# Fitting a helical minibinder around a cysteine loop

A cysteine, set in a loop and followed by a proline and a tyrosine, is the landmark of this site on a UPF0033 domain-containing protein from Chloroflexota. Beside it lies a helical surface of methionines, glutamines and basic residues.

Target sequence, possibly one domain of the protein: MDRRQSDRTYQLIGCPDFLSHRKGIPMALKQLDVRGEICPYPMMKTVQALKKLSPADQGLEVITDHAPALETIPTQAARLGYQATIEETGSPEWRITLTRS

Starting binder, 92 residues: DKDEEKAIKLAERLFKPLEELKRKLYENRGNKEVMEKLAEEHKEKQRKHYEELNKLAKRGNRELALKLLRKLSEKIADLMDIIYDADDDDDD

Folding the sequences together gives this model.
Amino acid sequence: MDRRQSDRTYQLIGCPDFLSHRKGIPMALKQLDVRGEICPYPMMKTVQALKKLSPADQGLEVITDHAPALETIPTQAARLGYQATIEETGSPEWRITLTRS
Amino acid sequence: DKDEEKAIKLAERLFKPLEELKRKLYENRGNKEVMEKLAEEHKEKQRKHYEELNKLAKRGNRELALKLLRKLSEKIADLMDIIYDADDDDDD
């Protein structure tokens, strides 16, 4: 049982949930679930979604279970002016948060 | 060894159609509907080859398969730039 109260990784890494991420609430970040998709489809769907965002959208949250997407999605999102943060949410599952630079 | 040869053949089956798609997209610049249809047909036709290459990337010969997937993804991103650069300004 690891109940070390000095483990404050959440505070040190800057979790995107401070961006008002709330389940069930329409939010500034659109969500894109590409779990079950394999290269190149997670990246392709992400680029398409980013290109369709309105100025009111702050960005896109992408859920993937495909490890190569951790390289291809941030690379292509940066070309479109988006910064990426990656959070591991399972094994294998990641949340890639794309926000305007 | 057999997985390496298979990965190379799969990549060749994907690169050649991508070069053909690039040519067709360039020939149809300004016609977003045609360009998007060409890209969608490519995705459907090639899905099985991408699936096989991704399976090889999960197995013990993953370094080569991942490298090939990376190169393919870059080419596809370039193709998507062709589609979206050509049409967003004049959609009348």
């Amino acid at each position: 049982m690891d109940r070390r109260q000095s483990d404050r990784t959440y505070q040190l890494i800057g979790c995107p949930d401070f961006l008002s991420h709330r389940k069930g609430i329409p939010m500034a970040l659109k969500q894109l679930d590409v779990r079950g998709e394999i290269c190149p489809y997670p990246m392709m769907k992400t680029v398409q979604a980013l290109k369709k965002l309105s100025p009111a959208d702050q960005g896109l949250e992408v859920i993937t279970d495909h490890a190569p997407a951790l390289e291809t999605i941030p690379t292509q999102a940066a070309r479109l002016g988006y910064q990426a943060t990656i959070e591991e949410t399972g094994s294998p599952e990641w949340r890639i948060t794309l926000t305007r630079s | 060894d057999k997985d390496e040869e298979k990965a190379i053949k799969l990549a060749e089956r994907l690169f050649k159609p991508l070069e053909e798609l690039k040519r067709k997209l360039y020939e149809n610049r300004g016609n977003k509907e045609v360009m998007e249809k060409l890209a969608e047909e490519h995705k459907e036709k090639q899905r099985k080859h991408y699936e096989e290459l991704n399976k090889l990337a999960k197995r013990g010969n993953r370094e080569l398969a991942l490298k090939l997937l990376r190169k393919l993804s870059e080419k596809i991103a370039d193709l998507m730039d062709i589609i979206y650069d050509a049409d967003d300004d004049d959609d009348d």

Every structure and binding effect here is inferred by computation, and none has been observed experimentally.

The binder's helix 2 runs along the target's Glu37 to Tyr41, including the landmark Cys39, while its helix 3 stretches from the target's Pro68 to Lys51. Each candidate carries substitutions in the binder and is compared with the template, the best design so far.

## Helix 3 and the target's helical face

Against the starting template, the Ser73→Glu/Glu74→Asn candidate wins on predicted affinity. The binder's Ser73 touches only the target's Thr72, whereas the longer glutamate also reaches Cys39, Pro40 and Met43. The binder's Glu74 has no steady partner, but asparagine there hydrogen-bonds to the target's Gln76. Either gain could be responsible, and both substitutions enter the template.

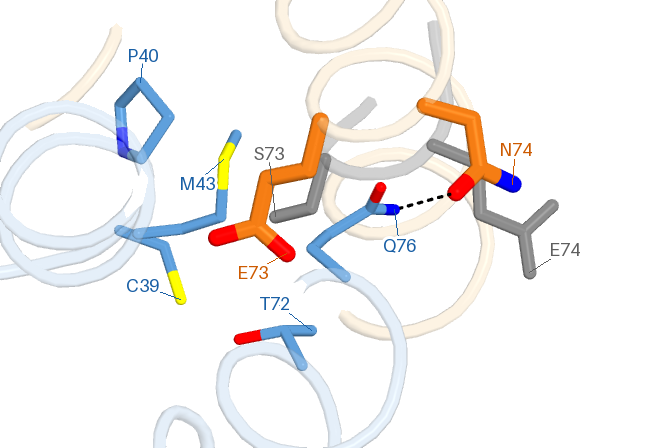
Ser73→Glu/Glu74→Asn near the target's Cys39, Pro40, Met43, Thr72 and Gln76, with old side chains gray, new ones orange and target residues blue. In every panel, a dashed line is a polar contact in that particular model; the text goes by what most predictions agree on, which may be fewer bonds.

With Tyr84→Asp in place, the binder is predicted to underperform the template by a wide margin. The tyrosine hydrogen-bonds to the target's Gln48 and lies against Gln48, Lys51 and Lys52. With aspartate, no reliable binding arrangement emerges. A negative charge might seem suited to lysines, but the broad ring probably supplies packing that a short carboxylate cannot. Tyr84 stays.

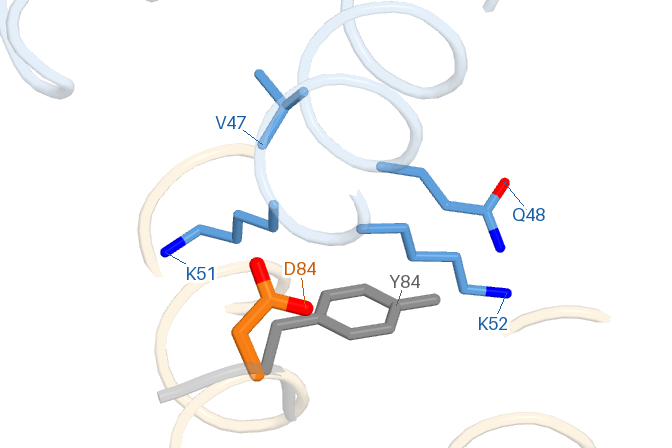
Tyr84→Asp, laid onto the template's pose, near the target's Val47, Gln48, Lys51 and Lys52.

Next comes Ala77→Gly, predicted to bind far more loosely than the template. The alanine's methyl group rests on the target's Gln76, and without it the binder cannot be placed with confidence. Glycine both removes that contact and tends to destabilize helices, and either effect could matter. The template keeps alanine.

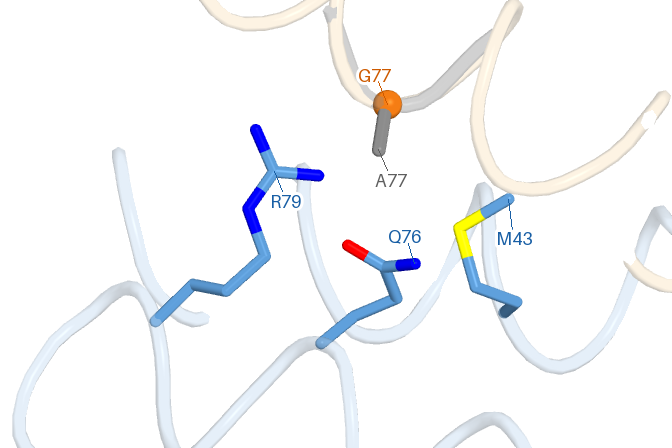
Ala77→Gly, overlaid on the template's pose, near the target's Met43, Gln76 and Arg79.

As for Asn74→Ser/Asp81→Glu, the binder ends up binding much worse in the prediction. In the template, Asn74 hydrogen-bonds to the target's Gln76, and Asp81 forms salt bridges with the target's Lys51 and Arg79. Serine shortens one side chain and glutamate lengthens the other, which could misalign these polar pairings. The candidate has no dependable pose in which to check this, and neither substitution is kept.

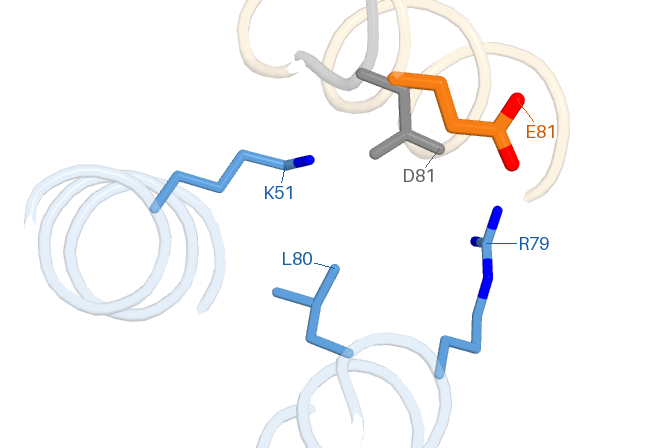
Asp81→Glu, placed on the template's pose, near the target's Lys51, Arg79 and Leu80.

The Lys43→Asp/Arg47→Glu/Tyr84→Arg candidate loses heavily to the template on predicted affinity. The binder's Lys43 lies against the target's Tyr41, with a backbone hydrogen bond to it, and the binder's Arg47 pairs with the target's Glu37. Glutamate at 47 would face a like charge, as would arginine at 84 beside the target's Lys51 and Lys52. Repulsion is plausible, but the candidate's placement is uncertain and no single substitution can be blamed. The template is unchanged.

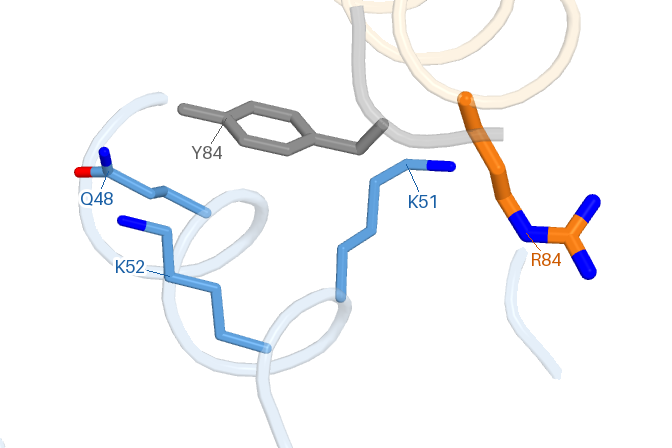
Tyr84→Arg, superimposed on the template's pose, near the target's Gln48, Lys51 and Lys52.

## Helix 2 along the cysteine loop

With Glu51→Arg, the binder is expected to outperform the template. Both side chains lean on the target's Ile38, so the contacts do not explain the gain. Removing a negative charge near a loop that carries the target's Glu37 may help, although no new salt bridge appears. Arg51 joins the template.

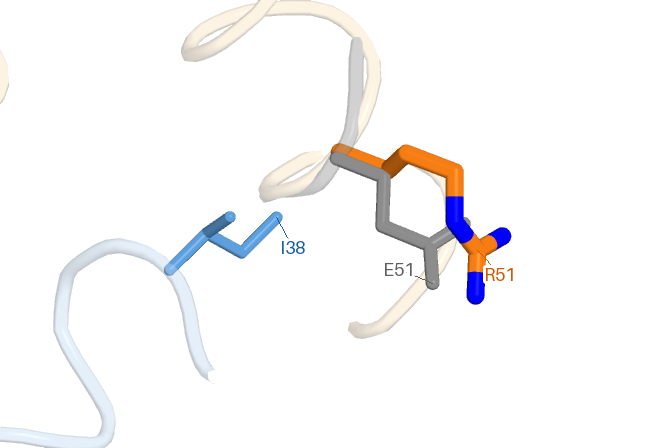
Glu51→Arg beside the target's Ile38.

Tyr50→Phe is probably looser than the template, by the computed comparison. Either ring sits against the target's Pro40 and Tyr41. The only chemical difference is the hydroxyl group, which has no evident hydrogen-bond partner on the target, so the cause of the loss is unclear. Tyr50 is retained.

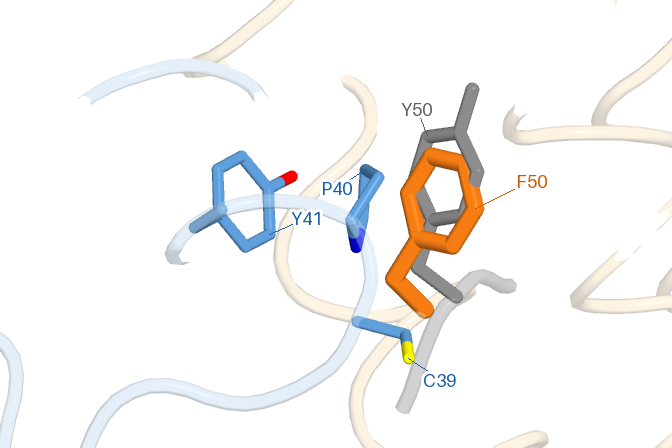
Tyr50→Phe beside the target's Cys39, Pro40 and Tyr41.

With Lys32→Pro/Lys43→Leu/Arg70→Ile, the binder ends up with better predicted binding. Its position 32 makes no steady contact before or after. Leucine at 43 loses the backbone hydrogen bond to the target's Tyr41, but keeps the packing on Tyr41 and Met44 and adds Pro40. Isoleucine at 70 gives up a salt bridge to the target's Glu71, while still touching Glu71 and Thr72 and reaching Pro68.

The pose also shifts. The binder's Tyr50 moves from the target's Pro40 and Tyr41 to Cys39, its Leu69 meets Pro68, and its Glu73 hydrogen-bonds to His66, while its Asn54 lets go of the Cys39 backbone. Nonpolar side chains plausibly suit these proline surfaces, but credit cannot be divided among the substitutions. All three are carried forward.

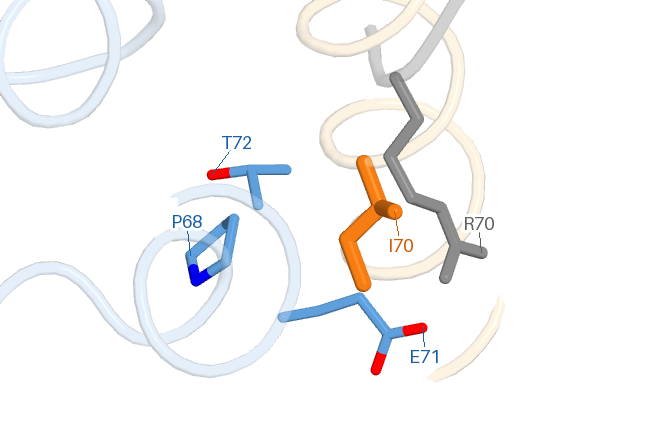
Arg70→Ile beside the target's Pro68, Glu71 and Thr72.

Against this new template, Asn54→Asp/Ala77→Gly loses on computed affinity. Aspartate preserves the asparagine's contact with the target's Ile38 and its hydrogen bond to His66. Glycine only grazes the target's Met43 and Gln76, where alanine packs, and the binder's Glu73 also slips off Met43. The earlier result with glycine alone makes it the likelier cause, though the added charge at 54 may contribute. Neither is adopted.

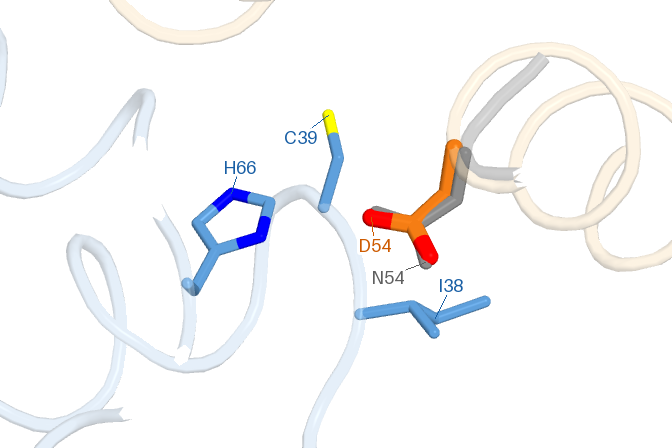
Asn54→Asp beside the target's Ile38, Cys39 and His66.

## Around the target's prolines and methionines

With Leu69→Ile, the binder is modelled as outperforming the template. Both isomers touch the target's Cys39 and Pro68, but elsewhere the binder's Tyr50 regains the target's Pro40 and its Met80 picks up Gln48. Isoleucine branches closer to the backbone, and that shape may seat the helices a little differently. The template now carries Ile69.

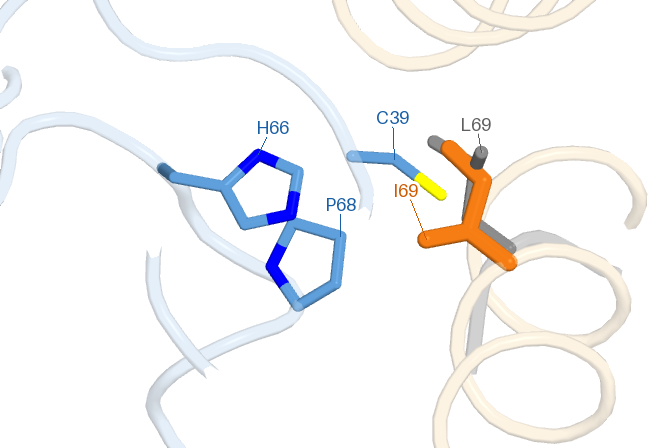
Leu69→Ile beside the target's Cys39, His66 and Pro68.

The Leu43→Tyr candidate is predicted to bind more loosely than the template. Leucine touches the target's Pro40, Tyr41 and Met44, whereas tyrosine keeps Pro40 and Met44 but loses Tyr41. A compact aliphatic group seems to fit this patch better than a long, flat ring. Leu43 remains.

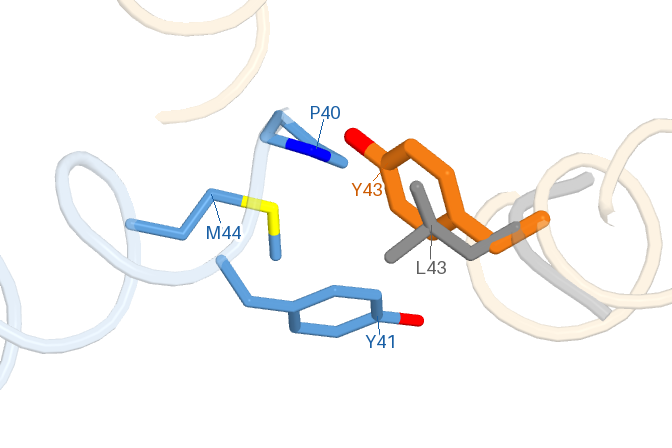
Leu43→Tyr beside the target's Pro40, Tyr41 and Met44.

As for Leu43→Tyr/Ile70→Val/Ala77→Val, predicted binding ends up worse. This time the tyrosine makes a backbone hydrogen bond to the target's Tyr41 but packs only against Met44. Valine at 70 loses steady contact with the target's Pro68, Glu71 and Thr72, while valine at 77 keeps alanine's partners, Met43 and Gln76.

Elsewhere, the binder's Leu66 and Ile69 leave the target's Pro68, and its Tyr50 leaves Cys39. The binder's Glu36 gains a salt bridge to the target's Lys52, and its Arg47 pairs with Glu37 and touches Tyr41. These additions apparently fail to offset the lost packing, and the candidate is set aside.

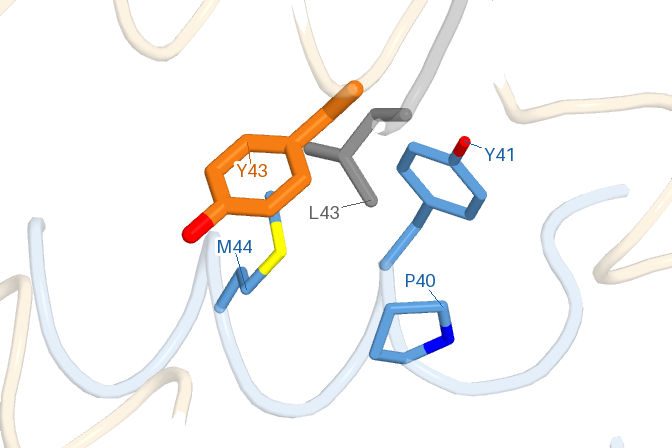
Leu43→Tyr, from the triple substitution, beside the target's Pro40, Tyr41 and Met44.

The Glu73→Asn/Met80→Phe candidate falls far behind the template in predicted affinity. Asparagine retains the glutamate's packing but not its hydrogen bonds to the target's His66 and Thr72, perhaps because it is shorter and uncharged. Phenylalanine keeps the methionine's contacts with the target's Met44 and Gln48 but misses Val47.

The binder's Leu43, Tyr50 and Ile69 also lose the target's Pro40, Cys39 and Pro68, respectively. New polar links to the target's Tyr41, Gln48 and Lys52 do not appear to compensate. Either substitution could be the main cause, and both are dropped.

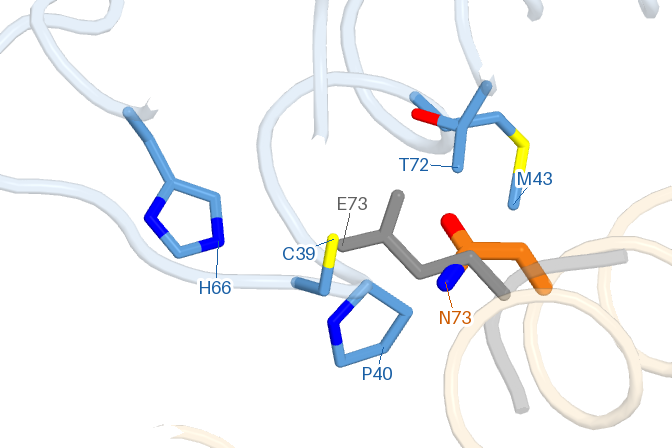
Glu73→Asn beside the target's Cys39, Pro40, Met43, His66 and Thr72.

With Ile76→Leu, the binder is expected to underperform the template severely. Isoleucine rests on the target's Pro40 and Met43, while leucine keeps Pro40 and trades Met43 for Met44. Since the two side chains have the same atoms, such a large effect suggests that this central spot is sensitive to branching. Ile76 stays.

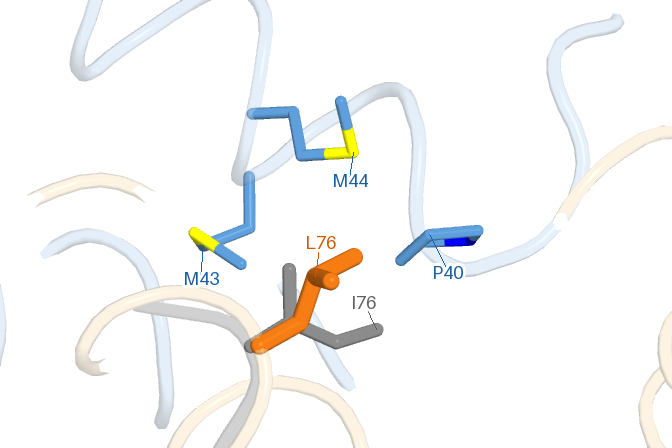
Ile76→Leu beside the target's Pro40, Met43 and Met44.

Asn54→Met/Ile69→Leu is predicted to be much looser than the template. Methionine touches the target's His66, but lacks the asparagine's hydrogen bond to it and the contact with Ile38. Leucine at 69 still meets the target's Cys39 and Pro68, yet reverses a substitution that was favorable on its own. Both probably contribute, and the template stands.

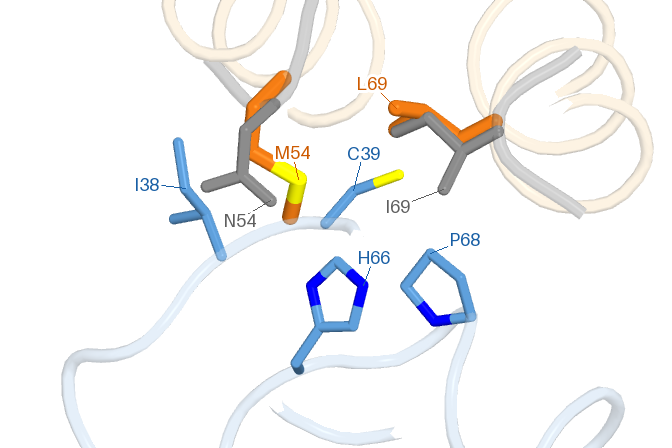
Asn54→Met/Ile69→Leu beside the target's Ile38, Cys39, His66 and Pro68.

## The flanks, from the target's Ile38 to its Leu80

As for Arg51→Met/Asp81→Phe, the binder is predicted to end up binding better. Arg51 by now only brushes the target's Ile38, and methionine restores packing there. Phenylalanine gives up the aspartate's salt bridge to the target's Arg79 and instead lies against Val47, Arg79 and Leu80, a patch whose aliphatic carbons can accommodate a ring.

In addition, the binder's Asn54 recovers its hydrogen bond to the target's Cys39 backbone and its Tyr84 reaches Val47, while its Glu73 loses Cys39. Better nonpolar coverage is a reasonable explanation, though neither substitution is tested alone. Both enter the template.

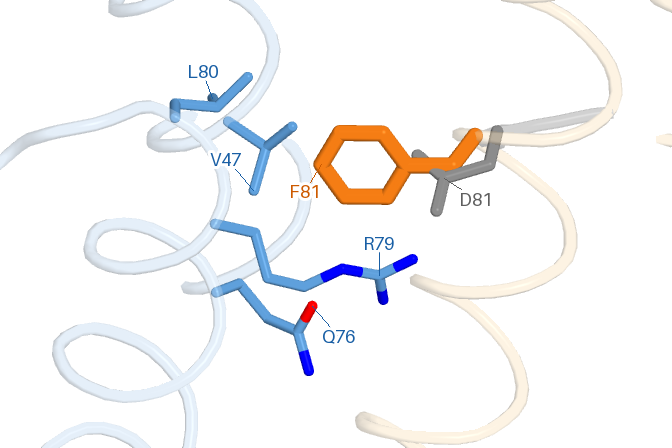
Asp81→Phe beside the target's Val47, Gln76, Arg79 and Leu80.

Against the template, Leu79→Ala loses on predicted affinity. Neither side chain makes steady contact with the target, yet the binder's Asn54 loses its hydrogen bond to the target's His66. The effect is presumably indirect, with the leucine perhaps helping to hold the binder's helices in place. Leu79 is kept.

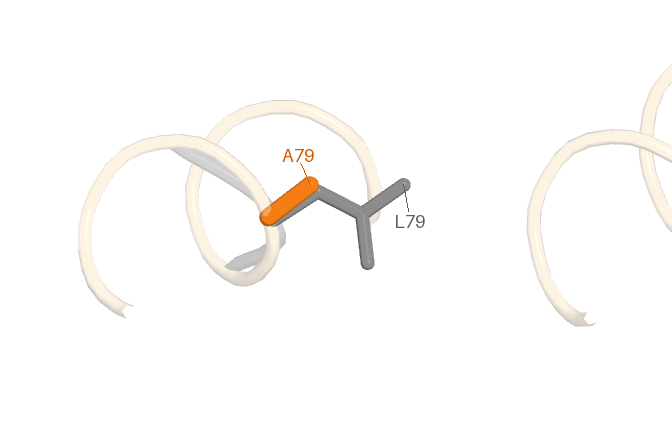
Leu79→Ala in the binder, with no target residue near enough to be drawn.

With Asn54→Ala, the binder is computed to perform far below the template. Asparagine packs against the target's Ile38 and hydrogen-bonds to both His66 and the Cys39 backbone, whereas alanine makes no lasting contact. Together with the aspartate and methionine candidates, this suggests that the loop favors a small amide able to donate and accept hydrogen bonds. Asn54 remains.

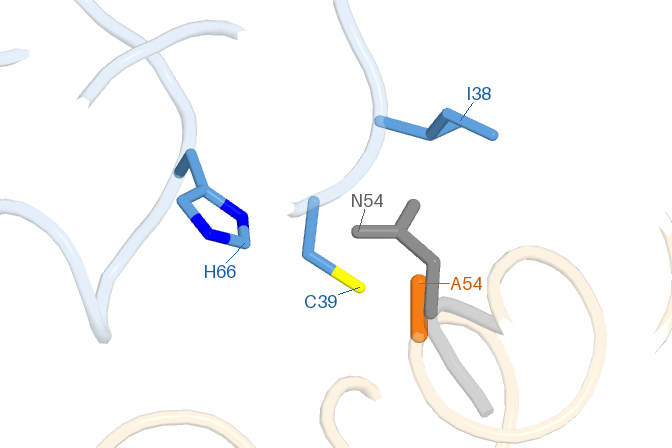
Asn54→Ala beside the target's Ile38, Cys39 and His66.

## What the target asks of a binder

The best design overall is the template that emerges from Arg51→Met/Asp81→Phe. Relative to the start, it carries Lys32→Pro/Lys43→Leu/Glu51→Met/Leu69→Ile/Arg70→Ile/Ser73→Glu/Glu74→Asn/Asp81→Phe. It is predicted to bind far better than the starting binder, and its interface is modelled with confidence.

Final sequence: DKDEEKAIKLAERLFKPLEELKRKLYENRGNPEVMEKLAEEHLEKQRKHYMELNKLAKRGNRELALKLIIKLENKIADLMFIIYDADDDDDD

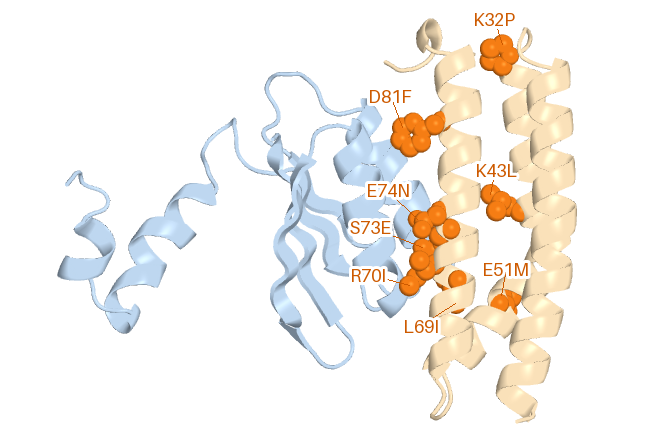
The whole final complex, with the target pale blue, the binder pale orange and side chains that differ from the start shown as orange spheres.

The predictions favor closely fitted nonpolar side chains around the target's prolines and methionines. The clearest cases are the binder's Ile76 on Pro40, Met43 and Met44, its Ile69 on Cys39 and Pro68, and its Leu43 on Pro40, Tyr41 and Met44. Tyrosine is preferred at binder position 50, over the cysteine loop, and at 84, beside the target's Val47 and Lys51. Alanine suits 77, and Leu79 seems to give support from behind the interface. The binder's Met51, Ile70, Met80 and Phe81 extend the packing, though their evidence comes from combined substitutions.

Among polar residues, the models favor the binder's Asn54, bonded to the target's Cys39 backbone and His66. With less direct support, they also favor its Glu73, reaching His66 and Thr72, and its Asn74, paired with Gln76. The binder's Asp78 keeps a salt bridge to the target's Arg79 but is never varied.

The predictions argue against glycine at binder position 77, leucine at 69 or 76, tyrosine at 43, phenylalanine at 50, alanine at 54 or 79, and a charged replacement for Tyr84. They also caution against trading packing near the target's Cys39, Pro40 and Pro68 for salt bridges at the rim.